Swapping nanobody loop residues against a family 53 starch-binding module

The starting design was a 124-residue nanobody that sat with its CDR2 and CDR3 loops against the strands of its target, a family 53 starch/carbohydrate-binding module from Eubacteriales. Nothing was measured in a lab: the structures were predicted, and each effect was judged from the computed interface.

Target: MNGGKYAQYGVYCNPEVVEKGKVVNLTYEGILAQHGADRVFACIGYGPNTRWTDVSFIEMRKVGPQKFESQFAVTSKGNLNVAFKDSAGHWDNNNGQNYVFASK

Starting nanobody: QVQLVESGGGLVQAGGSLRLSCAASGRSFSDYSMGWFRQAPGKEREFVAAIFLIGSFAYYADSVKGRFTISRDNAKNTVYLQMNSLKPEDTAVYYCAALDKNENSILEEDYLYWGQGTQVTVSS

Here is the predicted structure of the unmutated complex.
Amino acid sequence: MNGGKYAQYGVYCNPEVVEKGKVVNLTYEGILAQHGADRVFACIGYGPNTRWTDVSFIEMRKVGPQKFESQFAVTSKGNLNVAFKDSAGHWDNNNGQNYVFASK
Amino acid sequence: QVQLVESGGGLVQAGGSLRLSCAASGRSFSDYSMGWFRQAPGKEREFVAAIFLIGSFAYYADSVKGRFTISRDNAKNTVYLQMNSLKPEDTAVYYCAALDKNENSILEEDYLYWGQGTQVTVSS
Repeated sequence: MNGGKYAQYGVYCNPEVVEKGKVVNLTYEGILAQHGADRVFACIGYGPNTRWTDVSFIEMRKVGPQKFESQFAVTSKGNLNVAFKDSAGHWDNNNGQNYVFASK
Repeated sequence: QVQLVESGGGLVQAGGSLRLSCAASGRSFSDYSMGWFRQAPGKEREFVAAIFLIGSFAYYADSVKGRFTISRDNAKNTVYLQMNSLKPEDTAVYYCAALDKNENSILEEDYLYWGQGTQVTVSS
């Protein structure tokens, strides 16, 4: 019923606890999408939120008027850290806190 | 127990297409996520594509994304891999594999049942 750790920000990761070698489904319907972004990229990285490793950008698939999704394999150990960017260079990084999902 | 048999491999020129099939026998085909792996000579077996039950989506290795499409037909107990725009580097033995429905994994050690493989050869 409840949408998860960052539901109030429109950010969802399923499963919310990540594991290397498993595929997660990331959903975004946050402020960039609400303000009309036509393309959204997830910037992901692993480990301490103050120093990401294995950083990559993933263009998300638009699945609704204000909703984007992406599926990706978790490639490294440590927490999954996420921030979002639109094609105009605007960021949604949760006021610098990013979106952080625990690792097992 | 599930037994898997691949078919549809062969020789094709670069830029061509092939469709692989994986026929499953045994109980409860619809209870397994299904994947394709491949192994080129002298290389480790690598993940190609899977159709996962958790979340009901297909997932692809970067090297085949946009060119390959995985699908399944539960009525026929069959999973397919449509391979388009084939390149010589796609040359490999292709394996169908079944994954427990409780995981969305690209790790070969998580897959429970395996077919014997079908050879795909892409000539330049």

Numbering runs sequentially along each chain, with no antibody scheme, and residues belong to the nanobody unless marked as the target's. In CDR2, F52, F57 and Y59 gathered around target V23, with Y59 also lying along target Q71, F72 and A73. In CDR3, N104 and I106 paired backbone to backbone with target V23 and G21 respectively, while E103 and D110 formed salt bridges with target K22.

The first mutant combined N104->I and S105->T, changing the residue paired with target V23 and the serine resting on target K22. It was predicted to diminish binding sharply, and no reliable complex emerged. Both new side chains branch close to the backbone, which may have strained this stretch of CDR3.

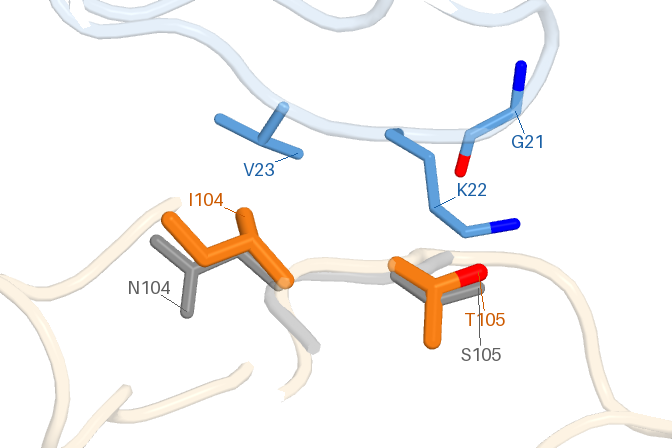
N104->I and S105->T overlaid on the earlier pose by target G21, K22 and V23, with old side chains gray, new ones orange and target residues blue. Here and below, any dashes link polar atoms that lie close in one sampled model; a bond that most other predictions lack is treated as absent in the text.

Next came F52->K and I106->T, where F52 had leaned on target V23 and I106 on target G21 and A73. The pair was expected to reduce affinity greatly. The nanobody could not be placed with confidence, plausibly because both loops had traded hydrophobic contact for a charged or polar group.

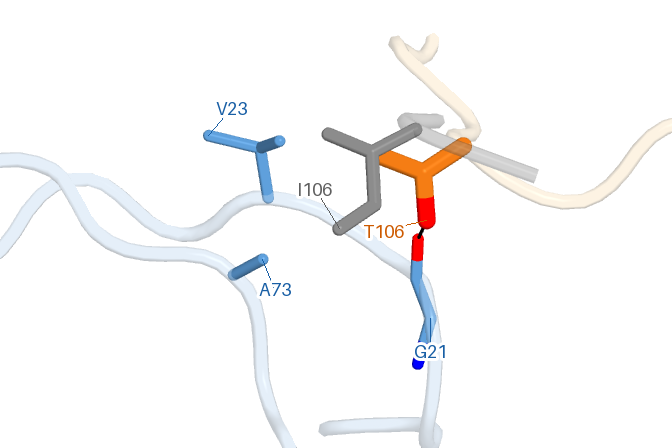
I106->T beside target G21, V23 and A73.

L53->V altered a residue with no lasting target contact, and E103->D shortened the acid paired with target K22. Together they were predicted to boost binding, and this became the best design so far. V53 still made no regular contact, and D103 kept the same packing and salt bridge. A shorter acid may hold the lysine with less loss of flexibility, but the contacts did not explain the gain.

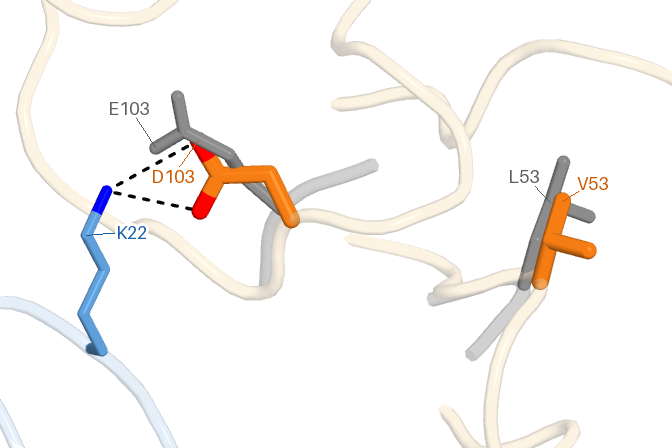
E103->D and L53->V, shown with target K22.

On that background, F57->L replaced a ring touching target V23 and Q71, and S105->G removed the side chain against target K22. This mutant was expected to reduce affinity. L57 reached only target Q71, G105 just grazed target G21 and K22, and D103 stopped packing against that lysine. The smaller residues probably left the interface looser.

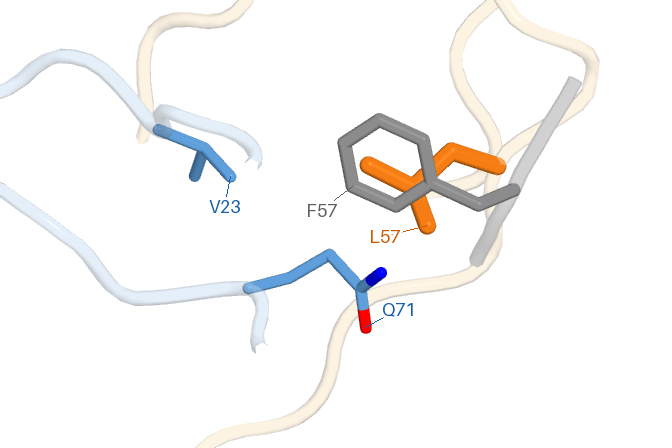
F57->L near target V23 and Q71.

D100->G, at a position without consistent target contact, was paired with D103->E, which restored the original partner of target K22. Binding was predicted to diminish steeply, with no dependable pose. Since glutamate had been tolerated in the starting design, suspicion fell on G100, which may have made CDR3 too flexible, though it was not tested alone.

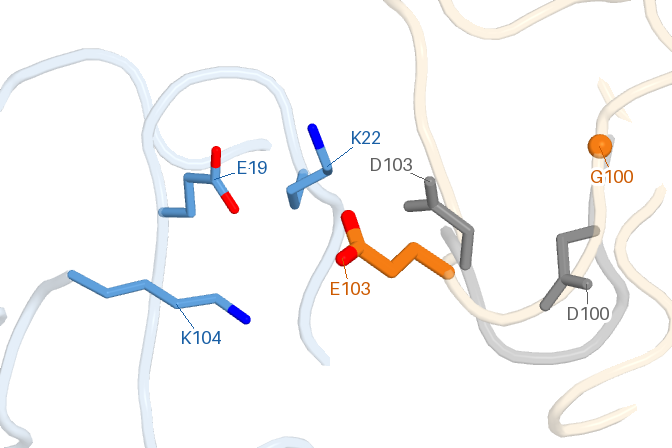
D103->E and D100->G with target E19, K22 and K104.

The following mutant carried I54->T, S56->N, F57->Q and N104->R. The first two positions had no stable contacts, F57 lay on target V23 and Q71, and N104 both paired with and leaned on target V23. The set was expected to enhance affinity, and all four swaps joined V53 and D103 in the best design so far. Q57 packed against target Q71 and hydrogen-bonded to it and to target N25, and the A58 backbone gained a bond to target Q71. R104 kept the backbone pairing and added a hydrogen bond to the main chain of target V23, while T54 and N56 stayed uninvolved. Giving the target's exposed amides polar partners likely helped, although no single swap could be credited.

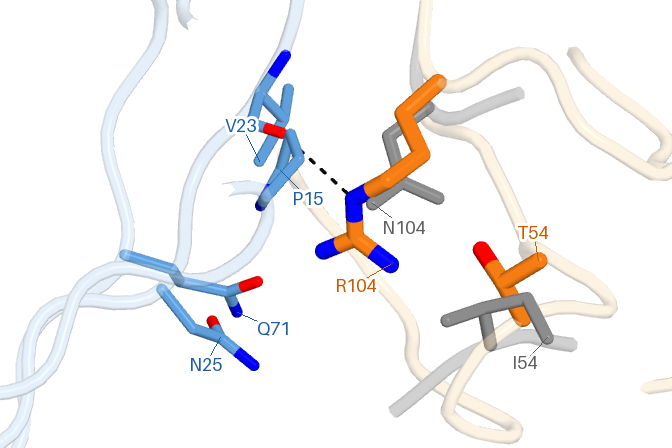
N104->R and I54->T with target P15, V23, N25 and Q71.

F52->M, Y59->P, I106->F and L107->P then changed the residues covering target V23, the target's Q71 to A73 strand and target G21. The prediction was for severely diminished binding, and no trustworthy arrangement was found. Proline restricts the backbone and lacks an amide hydrogen, so it may have distorted both loops, besides removing the tyrosine ring.

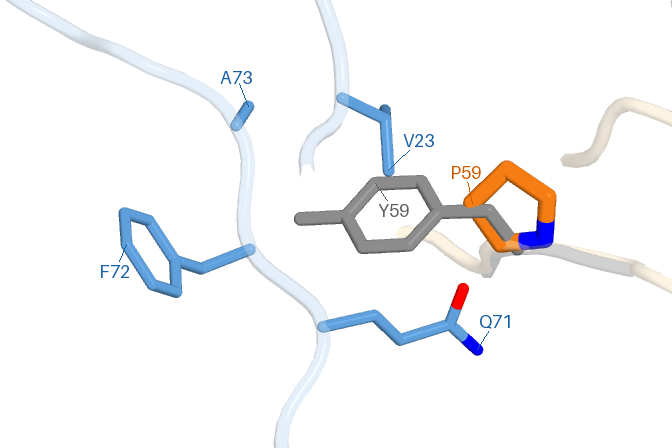
Y59->P laid onto the earlier pose by target V23, Q71, F72 and A73.

Another mutant combined Q57->L, Y59->T, R104->F and I106->T, at residues hydrogen-bonded to target N25 and Q71, A73, V23 and G21 respectively. It was expected to reduce affinity by a wide margin. Its placement was uncertain, but leucine cannot make glutamine's side-chain bonds, and threonine was probably too short to stand in for tyrosine.

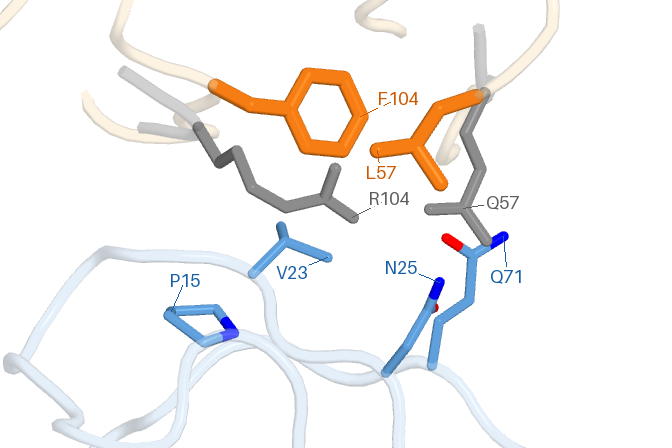
R104->F and Q57->L superimposed on the earlier pose with target P15, V23, N25 and Q71.

S30->N, in CDR1 and without regular target contact, came with R104->L, at the arginine bonded to the backbone of target V23. These swaps were predicted to diminish binding. L104 kept the main-chain pairing and packed against target V23, but arginine's extra bond disappeared and F52 lost its contact with that valine. Those losses apparently outweighed a new bond from S105 to the backbone of target G21.

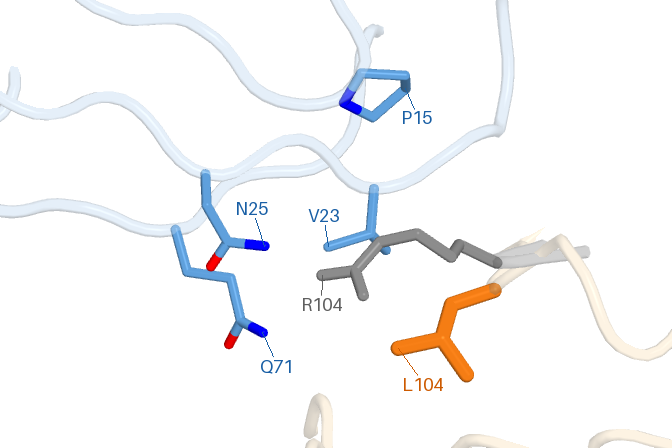
R104->L among target P15, V23, N25 and Q71.

Y59->N, D103->N, R104->W and I106->F altered the tyrosine along target Q71 to A73 and the CDR3 residues holding target K22, V23 and G21. Greatly reduced affinity was expected, and the complex had no well-defined geometry. Losing a broad ring and a negative charge while adding bulk to CDR3 could each have contributed.

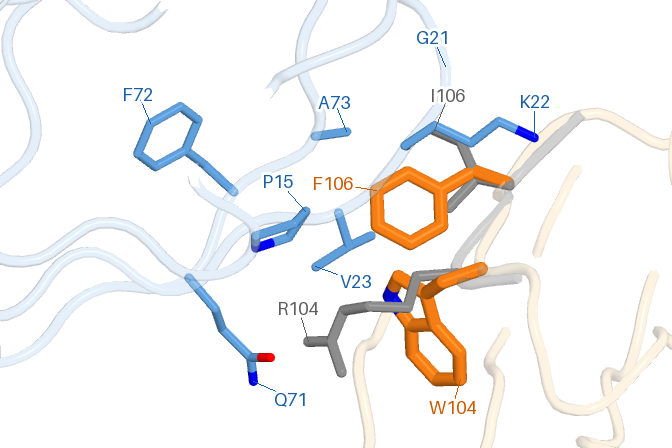
R104->W and I106->F placed on the earlier pose, with target G21 to V23 and Q71 to A73.

The next swaps were Y59->W, D103->E, S105->T and L107->F. Y59 had lain along target Q71 to A73, D103 and S105 had touched target K22, and L107 had touched target G21. The combination was predicted to diminish binding heavily and gave no convincing pose. Every swap enlarged a side chain, so crowding was a possible cause.

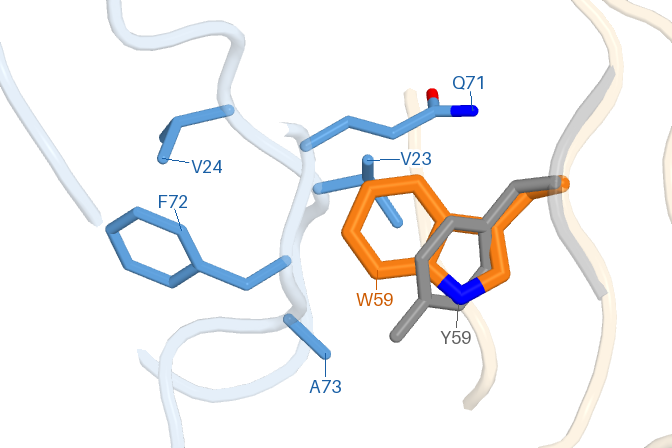
Y59->W overlaid on the earlier pose near target V23, V24 and Q71 to A73.

A58->N, Y59->F, D103->F and R104->F replaced residues making polar contacts with target Q71, A73, K22 and V23 respectively. This was expected to reduce affinity drastically, and the nanobody's position was left unresolved. Phenylalanine offers neither tyrosine's hydroxyl nor a charge, which probably cost polar interactions in both loops.

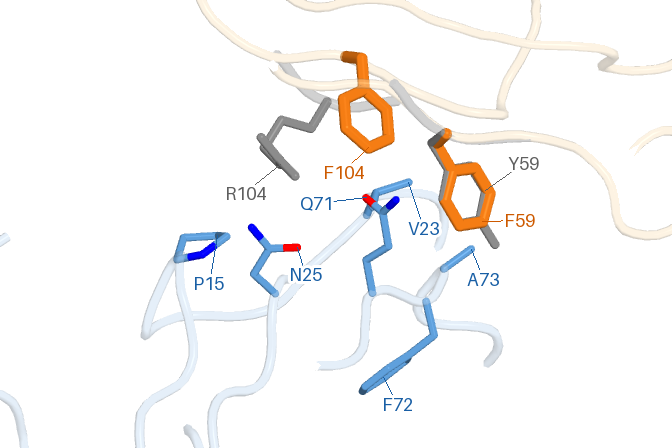
R104->F and Y59->F set on the earlier pose with target V23, N25 and Q71 to A73.

F52->L, S105->L, I106->G and L107->F changed the side chains lining target G21 to V23, with I106 also reaching target A73. Binding was predicted to be much diminished. With no reliable structure to inspect, one guess was that glycine left a gap over target G21 and A73 that its larger neighbours could not fill.

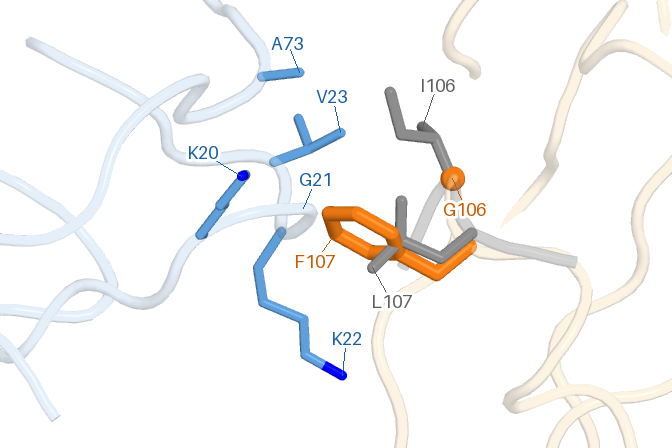
L107->F and I106->G laid onto the earlier pose by target K20 to V23 and A73.

F52->W enlarged the ring on target V23, and G55->D added an acid where there had been no persistent contact. This mutant was predicted to boost binding, and both swaps were carried into the best design so far. W52 stayed against target V23 and hydrogen-bonded to target Q71, while D55 only brushed target N25. Meanwhile Q57 lost its bond to target N25, R104 its extra bond to target V23, and S105 its packing against target K22. Tryptophan's mix of a nonpolar face and a hydrogen-bond donor may have more than compensated, though D55 could have shared in the gain.

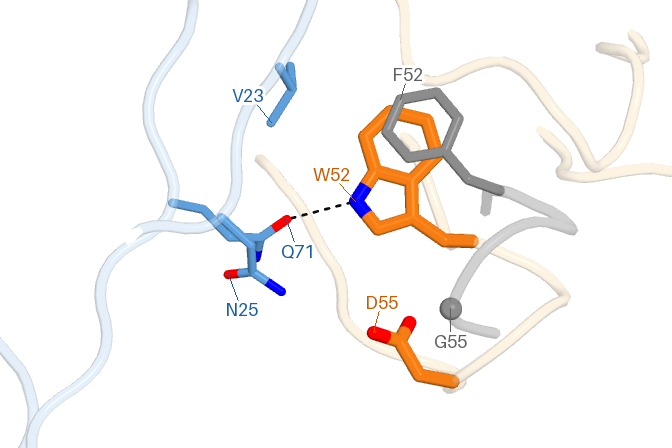
F52->W and G55->D beside target V23, N25 and Q71.

From there, D55->L and R104->H replaced the acid near target N25 and the arginine paired with target V23. They were expected to reduce affinity substantially. L55 skimmed target Q71, and H104 kept the pairing while resting on target V23, but D103 no longer packed against target K22, nor I106 against target A73. That suggested CDR3 had settled less snugly.

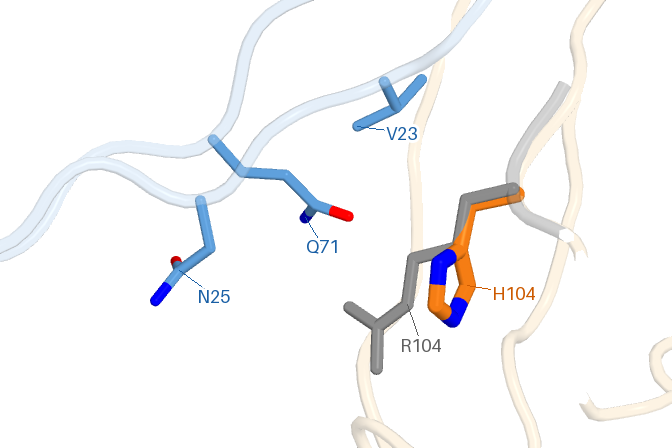
R104->H with target V23, N25 and Q71.

A58->G and Y59->W changed neighbours that hydrogen-bonded to target Q71 and the backbone of target A73 respectively. The pair was predicted to diminish binding strongly. G58 retained its bond and W59 covered the same residues as tyrosine, but the bond to target A73 was gone. I106 also lost contact with that alanine, although S105 returned to target K22. The missing hydroxyl was a likely cause, perhaps along with glycine's flexibility.

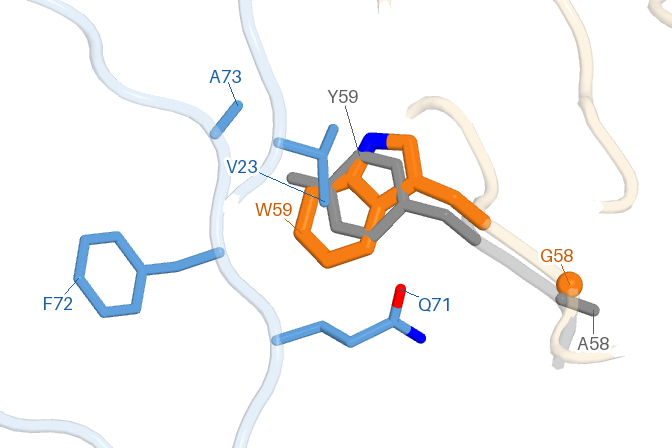
Y59->W and A58->G with target V23, Q71, F72 and A73.

A58->T, at the backbone contact with target Q71, was tried with I106->Q, at the residue covering target G21 and A73. A large reduction in affinity was expected. The backbone bonds survived, but Q106 no longer packed against target G21, and Y59 stopped packing against target A73. A flexible, polar side chain probably suited this small nonpolar patch less well than isoleucine.

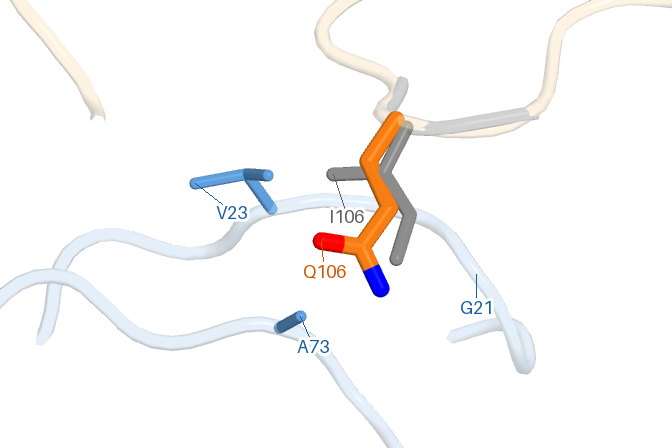
I106->Q near target G21, V23 and A73.

R104->V and I106->F changed the residues whose backbones paired with target V23 and G21. The swaps were predicted to diminish binding severely, leaving no credible pose. The ring may have been too bulky so close to the target strand, but its effect could not be separated from the loss of arginine.

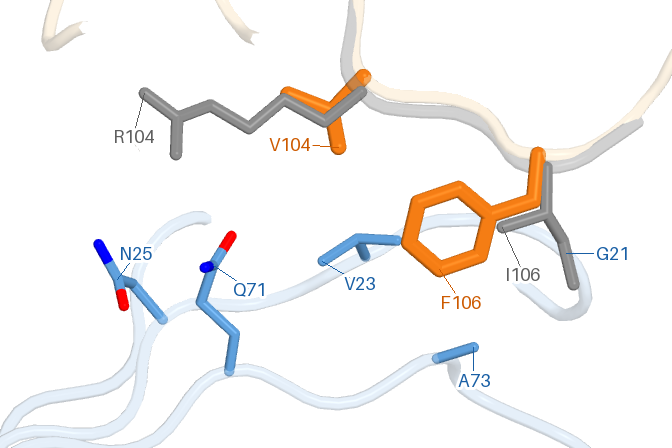
R104->V and I106->F superimposed on the earlier pose with target G21, V23, N25, Q71 and A73.

D103->Q and R104->L replaced the acid bridging to target K22 and the arginine alongside target V23. This mutant was expected to reduce affinity sharply. Q103 made only glancing contact with target K22, L104 kept the pairing and leaned on target V23, and A58 lost its bond to target Q71. The drop exceeded that of the earlier L104 mutant, pointing to the lost salt bridge, though the backgrounds differed.

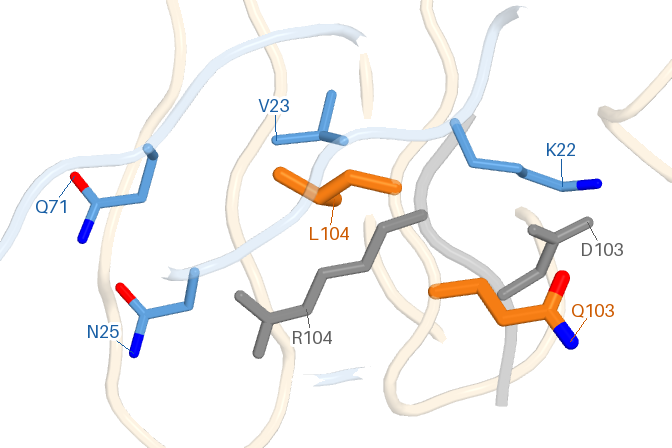
R104->L and D103->Q with target K22, V23, N25 and Q71.

The best design overall therefore carried F52->W, L53->V, I54->T, G55->D, S56->N, F57->Q, E103->D and N104->R. Its interface was modelled with confidence, and these swaps together were predicted to boost binding greatly over the start.

Final nanobody: QVQLVESGGGLVQAGGSLRLSCAASGRSFSDYSMGWFRQAPGKEREFVAAIWVTDNQAYYADSVKGRFTISRDNAKNTVYLQMNSLKPEDTAVYYCAALDKNDRSILEEDYLYWGQGTQVTVSS

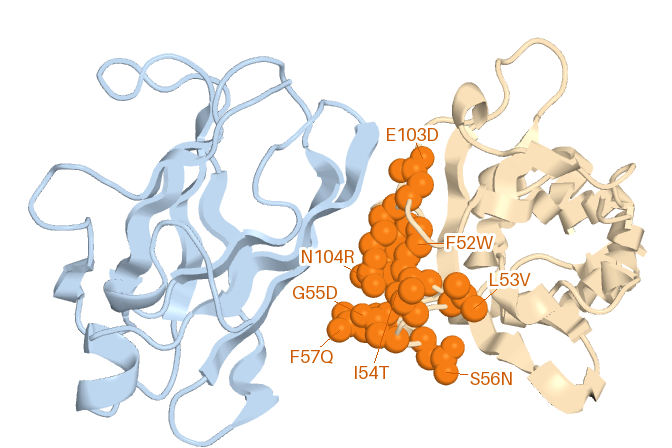
The whole final complex, with the target pale blue, the nanobody pale orange and side chains that differ from the start as orange spheres.

For this target, the predictions favored a CDR3 that paired its backbone with target G21 and V23 and offered target K22 the acids D103 and D110. They favored aliphatic side chains at 106 and 107 over target G21, with isoleucine reaching target A73, along with serine at 105 and arginine at 104. In CDR2 they favored side chains that both packed and hydrogen-bonded: tryptophan at 52 between target V23 and Q71, glutamine at 57 on target Q71, supported by the A58 backbone, and tyrosine at 59 bonded to the backbone of target A73.

The predictions went against mutants that replaced Y59 or I106, neutralized position 103, put a hydrophobic or aromatic residue at 104, or introduced glycine or proline into these loops. Every mutant carried more than one swap, so these preferences were inferred from combinations.